# Antibody design against emfourin

The target is the protealysin inhibitor emfourin, from an unclassified Zunongwangia.

Target sequence: MKIHCAKSGGFMGRLQSCTLELDELNPSENEAFKEVVKKKDLRDENARDSFVYCFSFEENNIPKEINIEESLIQENMQAFIDKVNSKLT

Starting Fv, numbered sequentially along each chain: VH: QVQLVQSGAEVRKPGASTKVSCKASGYTFTDYAIHWVRQAPGQGLEWMGIIYIYFRRTTYAQKLQGRVTMTRDTSTSTVYMELSSLRSEDTAVYYCARPPDDTTLQLSGLEYWGQGTLVTVSS VL: QSVLTQPSSVSGTPGQRVTISCSGSSSIIDPFGVNWYQQLPGTAPKLLIYGNNNRPSGVPDRFSGSKSGTSASLAISGLQSEDEADYYCAAVDVSVRTYVFGGGTKLTVL

Every structure and binding effect here is a computed estimate, not a measurement.

## CDR-H3 and the VL loops

Q: What would you expect VH D102->L, VL P31->H and VL V94->Y to do to binding?

A: Probably weaken it, so the starting design remains the baseline. VH D102 forms a salt bridge with target K64, which leucine cannot make. VL P31 and V94 both touch target H4, where two added rings may be crowded. The variant cannot be placed reliably, so the cause is uncertain.

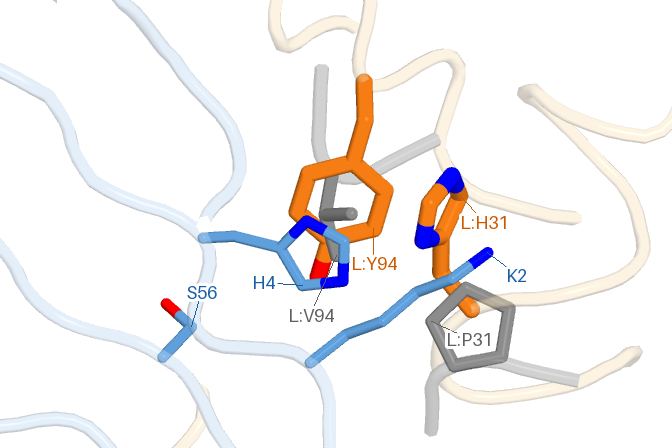
VL P31->H and V94->Y near target H4 and S56, with old side chains gray, new ones orange and target residues blue. These views use one predicted model apiece and draw its polar contacts as dashes; a bond that most other predictions lack is treated as absent in the text.

## CDR-H2 and the target loop around R43

Q: What do VH Y54->I and R56->W do to binding?

A: They are predicted to weaken it. VH Y54 lies against target R43 and hydrogen-bonds to the backbone of D44 and E45, while VH R56 bonds to the backbone of target A47. Greasier replacements may suit this polar loop poorly, though no dependable pose emerges.

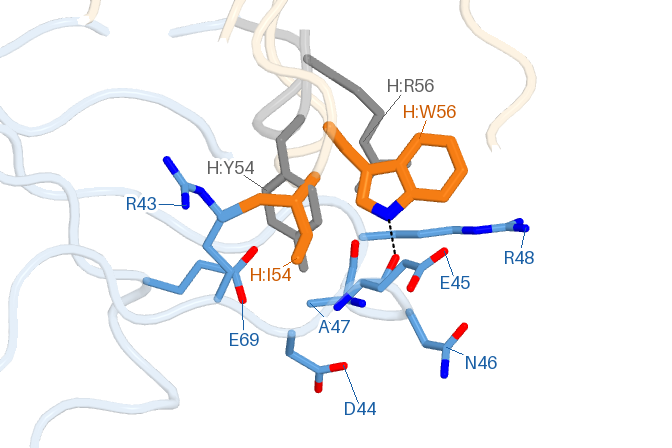
VH Y54->I and R56->W beside target R43 to R48.

Q: Would ordering VH Y54->S, R56->Q and L105->I give me a better binder?

A: No, a worse one is expected. Serine and glutamine are polar but shorter, and may not reach the target backbone. VH L105, in CDR-H3, only grazes target I62 and P63. With the placement unresolved, no single mutation can be blamed.

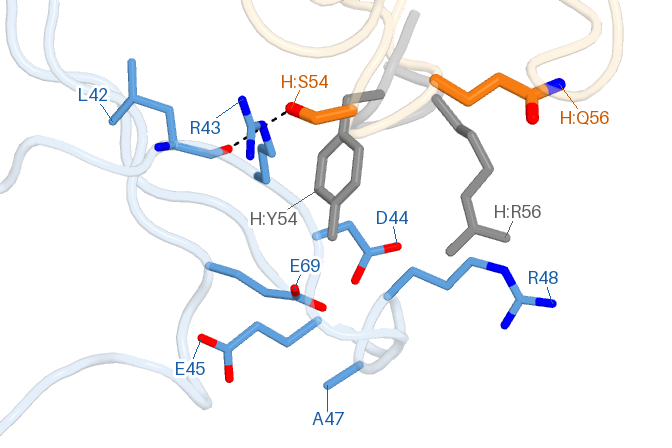
VH Y54->S and R56->Q near target R43, D44, E45 and A47.

Q: What would you expect from VH Y54->H alone?

A: Probably no change in binding, and the baseline stays. Histidine still rests against target R43 but loses the hydrogen bonds to D44 and E45, which suggests they are dispensable.

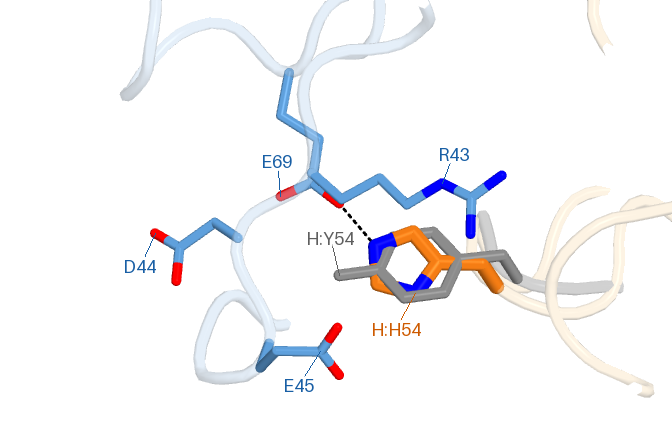
VH Y54->H beside target R43, D44 and E45.

## CDR-L3 and its partners across the target's strands

Q: What do VH Y32->F, VH R57->T and VL R97->F do to binding?

A: They are predicted to strengthen it, and all three enter the baseline. VL R97 touches target A6, L15 and C54, hydrogen-bonds to S56 and pairs with E65. Phenylalanine gives up those polar links and covers target H4, C5, A6, L15 and S17, a patch that plausibly suits a flat, nonpolar ring.

VH T57 trades arginine's bond to the target S50 backbone for contact with S8 and V52. VH position 32 makes no steady contact either way. CDR-H3 also shifts its grip: D102 and T104 release target K64, and L105 engages target P63 and E65. This step cannot divide the credit.

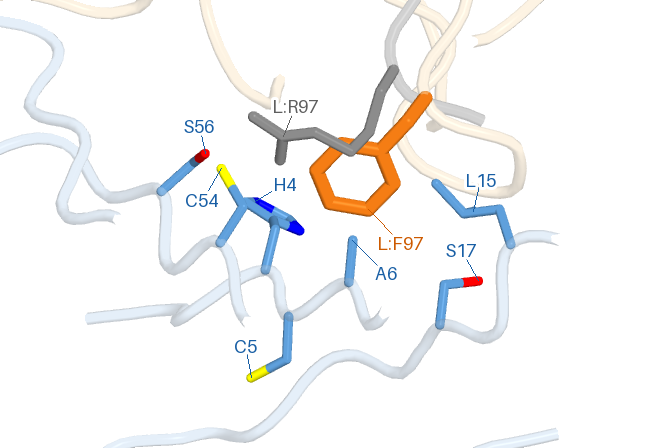
VL R97->F among target H4, C5, A6, L15 and S17.

Q: Would ordering VH Y54->G, VH P100->D and VL F97->R improve on that?

A: No, the prediction is a worse binder. Arginine regains its salt bridge with target E65 but leaves H4, C5 and S17. Glycine at VH 54 hardly reaches target R43, and VH 100 has no steady contact as either residue. Lost packing may outweigh the recovered charge pair.

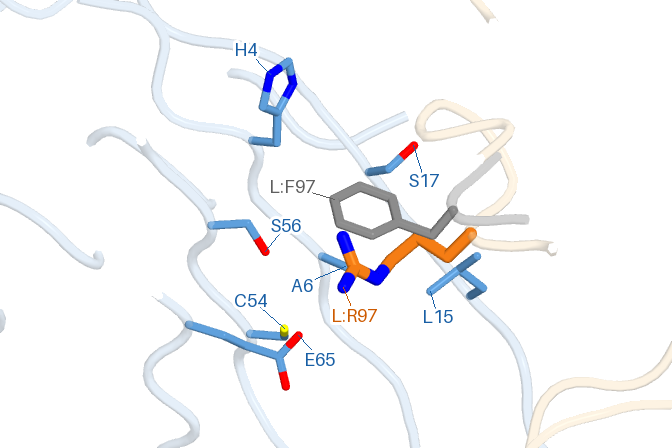
VL F97->R near target A6, L15 and E65.

Q: What would you expect VL F97->R to do by itself?

A: Probably weaken binding greatly. Without the ring spanning the target patch from H4 to S17, the complex has no convincing arrangement. This isolates the position: in this baseline, phenylalanine is strongly favored over arginine.

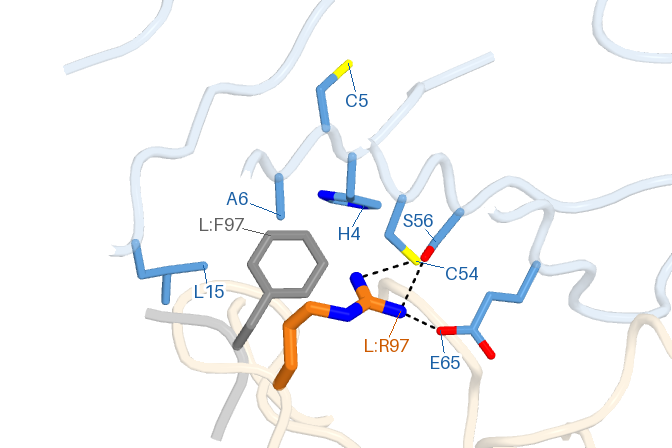
VL F97->R with target H4, A6, L15 and E65.

Q: What do VH F55->I, VL F32->D and VL F97->M do to binding?

A: They weaken predicted binding severely. VH F55 touches target D41, R43, V52, N67 and E69, while VL F32, in CDR-L1, touches target H4, S56, F57 and P63. Removing both rings along with VL F97 probably strips away too much contact surface, and no trustworthy pose remains.

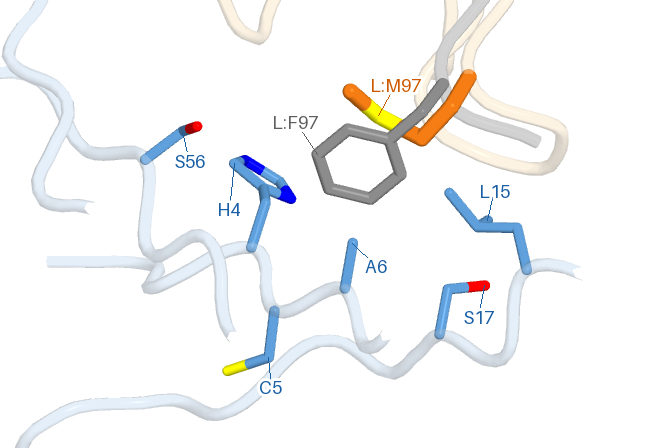
VL F97->M, overlaid on the baseline pose, near target H4, A6 and L15.

Q: Would ordering VL V94->L give me a better binder?

A: Yes, a better one is predicted, and it becomes the baseline. Valine touches only target H4, whereas leucine also reaches S56. A few neighboring contacts reshuffle, but the slightly longer nonpolar side chain seems to fill this spot better.

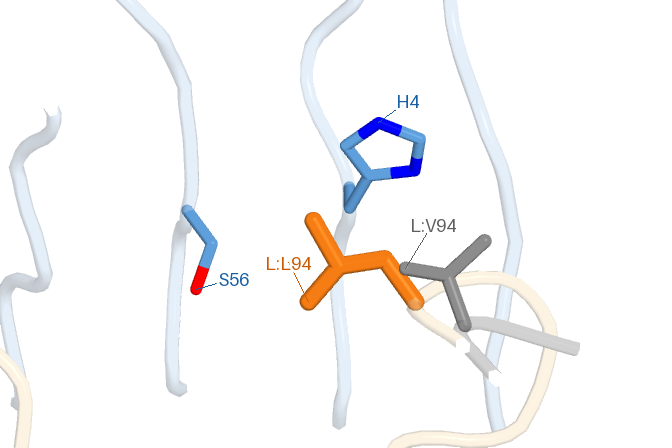
VL V94->L beside target H4 and S56.

## CDR-H2 and the VL loops

Q: What would you expect from VH Y54->L, VH F55->Y and VL L94->S?

A: Probably much weaker binding. VH 54 loses its ring against target R43, VH 55 adds a hydroxyl in an already close-fitting site, and serine shortens VL 94 at target H4 and S56. Any of these could matter, since the variant's placement is unreliable.

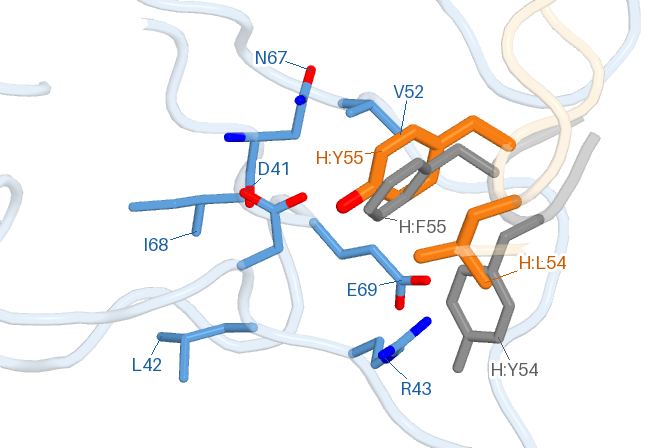
VH Y54->L and F55->Y near target D41, R43, V52 and N67.

Q: What do VL P31->G and V96->T do to binding?

A: They are predicted to weaken it sharply, leaving no clear pose. VL P31 only brushes target E58, and VL V96 only brushes target L15, so the contacts do not explain this. Swapping rigid proline for flexible glycine might loosen CDR-L1.

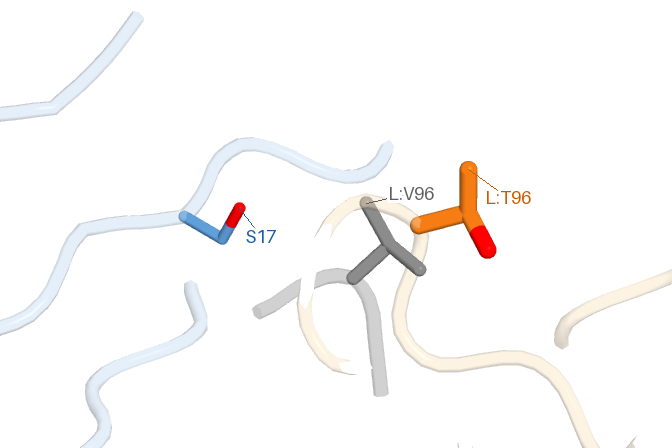
VL V96->T near target S17.

Q: Would ordering VH Y52->R and Y54->Q give me a better binder?

A: Yes, a better one is expected, and both join the baseline. VH Y52 hydrogen-bonds to target E65, and arginine turns that into a salt bridge. VH Q54 stays against target R43 and adds a hydrogen bond to it through its own backbone. VH F55 gains target L42, and VH T104 bonds to the E65 backbone.

These gains may outweigh VH L105 leaving target K64 and E65, and framework VH R72 coming near the like-charged target R43. Neither mutation is tested alone.

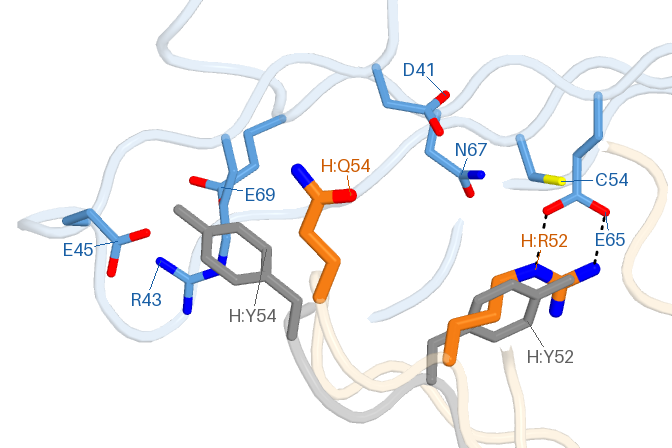
VH Y52->R and Y54->Q with target E65 and R43.

## CDR-H3 and CDR-H2 around target E65 and V52

Q: What would you expect VH T104->K to do?

A: Probably weaken binding. Threonine hydrogen-bonds to the backbone of target E65, while lysine finds no steady partner despite the nearby acid. A short hydroxyl side chain appears to fit better than a long, charged one.

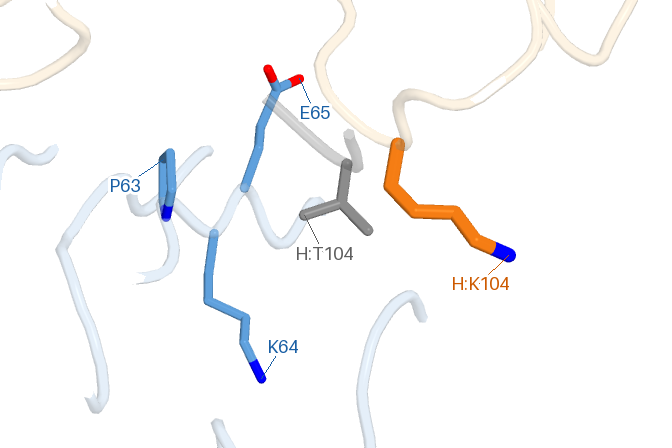
VH T104->K beside target P63, K64 and E65.

Q: What do VH T57->S, L105->N and Q106->H do to binding?

A: They weaken it greatly in the prediction. In the baseline, these VH residues touch target V52, P63 and E65 respectively. Serine lacks threonine's methyl group and asparagine is more polar than leucine, so nonpolar contact may suffer, but the pose is too uncertain to tell.

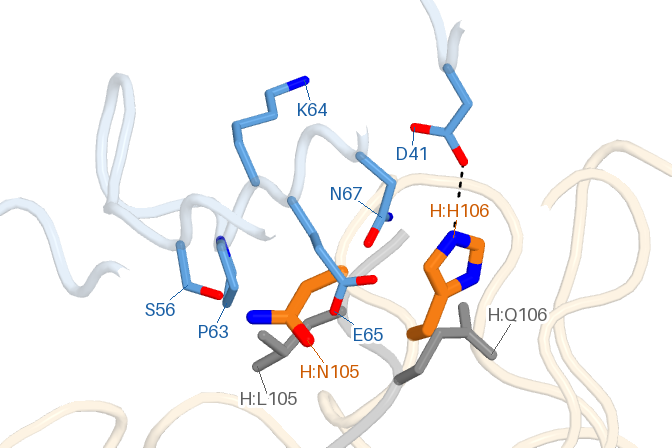
VH L105->N and Q106->H near target P63 and E65.

Q: Would ordering VH R56->P, VH T57->I and VL S95->T give me a better binder?

A: No, a far worse one is predicted. Isoleucine keeps contact with target V52, and VL T95 gains a backbone hydrogen bond to target S17. Proline removes a like charge near target R43, but it also loses the bond to A47, and VH Q54 stops resting against R43. Proline may distort CDR-H2.

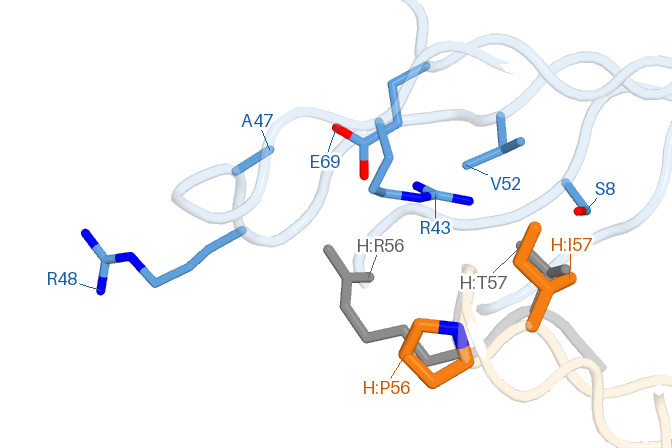
VH R56->P and T57->I near target R43, A47 and V52.

Q: What would you expect from VH F55->L, VH Q106->S and VL F97->R?

A: Probably much weaker binding. Of phenylalanine's six target neighbors, VH L55 retains only N67, plus a backbone hydrogen bond to R43. VL R97 touches target A6, L15 and C54 but leaves H4, C5 and S17. VH S106 adds a hydrogen bond to target E65, apparently too little to offset losing two rings.

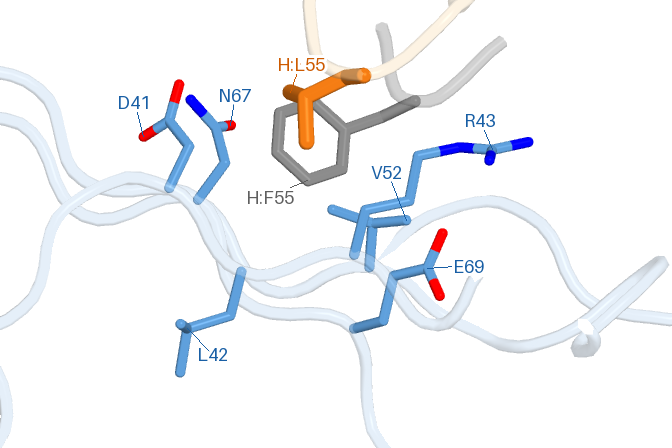
VH F55->L among target D41, L42, R43, V52 and N67.

Q: What does VH T57->H do to binding?

A: It is predicted to weaken it greatly. Histidine hydrogen-bonds to target S8 but gives up V52, and neighboring VH F55 loses V52 too. The larger ring probably disturbs packing that is worth more than the new bond.

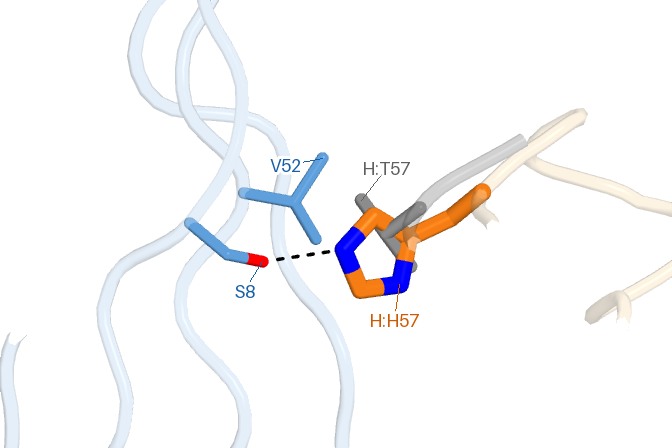
VH T57->H with target S8 and V52.

## What emfourin wants from a binder

The best design comes from step 12 and carries VH Y32->F, Y52->R, Y54->Q and R57->T, with VL V94->L and R97->F. It is predicted to bind far better than the starting design, with moderate confidence in the interface.

Final sequence: VH: QVQLVQSGAEVRKPGASTKVSCKASGYTFTDFAIHWVRQAPGQGLEWMGIIRIQFRTTTYAQKLQGRVTMTRDTSTSTVYMELSSLRSEDTAVYYCARPPDDTTLQLSGLEYWGQGTLVTVSS VL: QSVLTQPSSVSGTPGQRVTISCSGSSSIIDPFGVNWYQQLPGTAPKLLIYGNNNRPSGVPDRFSGSKSGTSASLAISGLQSEDEADYYCAAVDLSVFTYVFGGGTKLTVL

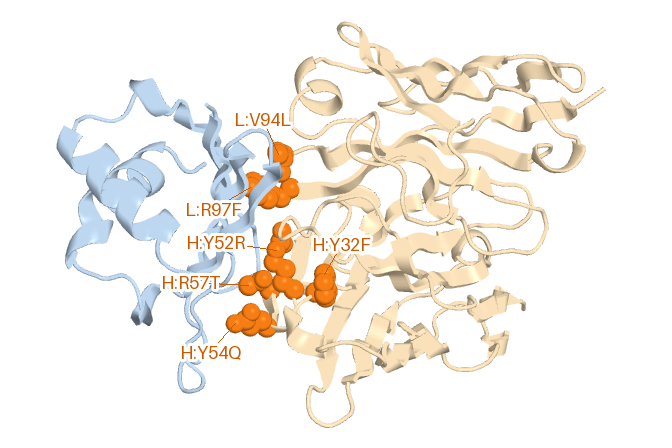
The final complex, with the target pale blue, the binder pale orange and mutated side chains as orange spheres.

The predictions favor three phenylalanines: VL F97 over target H4, A6 and L15, VH F55 between target R43, V52 and N67, and VL F32 by target F57 and P63. Only VL F97 is tested alone. They also favor leucine at VL 94 beside target H4, and compact threonine at VH 57 against target V52.

Target E65 is the main polar partner, pairing with VH R52 and hydrogen-bonding with VH T104 and Q106. VH 54 tolerates tyrosine, histidine or glutamine against target R43.

The predictions argue against arginine at VL 97, histidine at VH 57 and lysine at VH 104. Less certainly, they warn against proline at VH 56 and against giving up broad packing for one extra polar bond.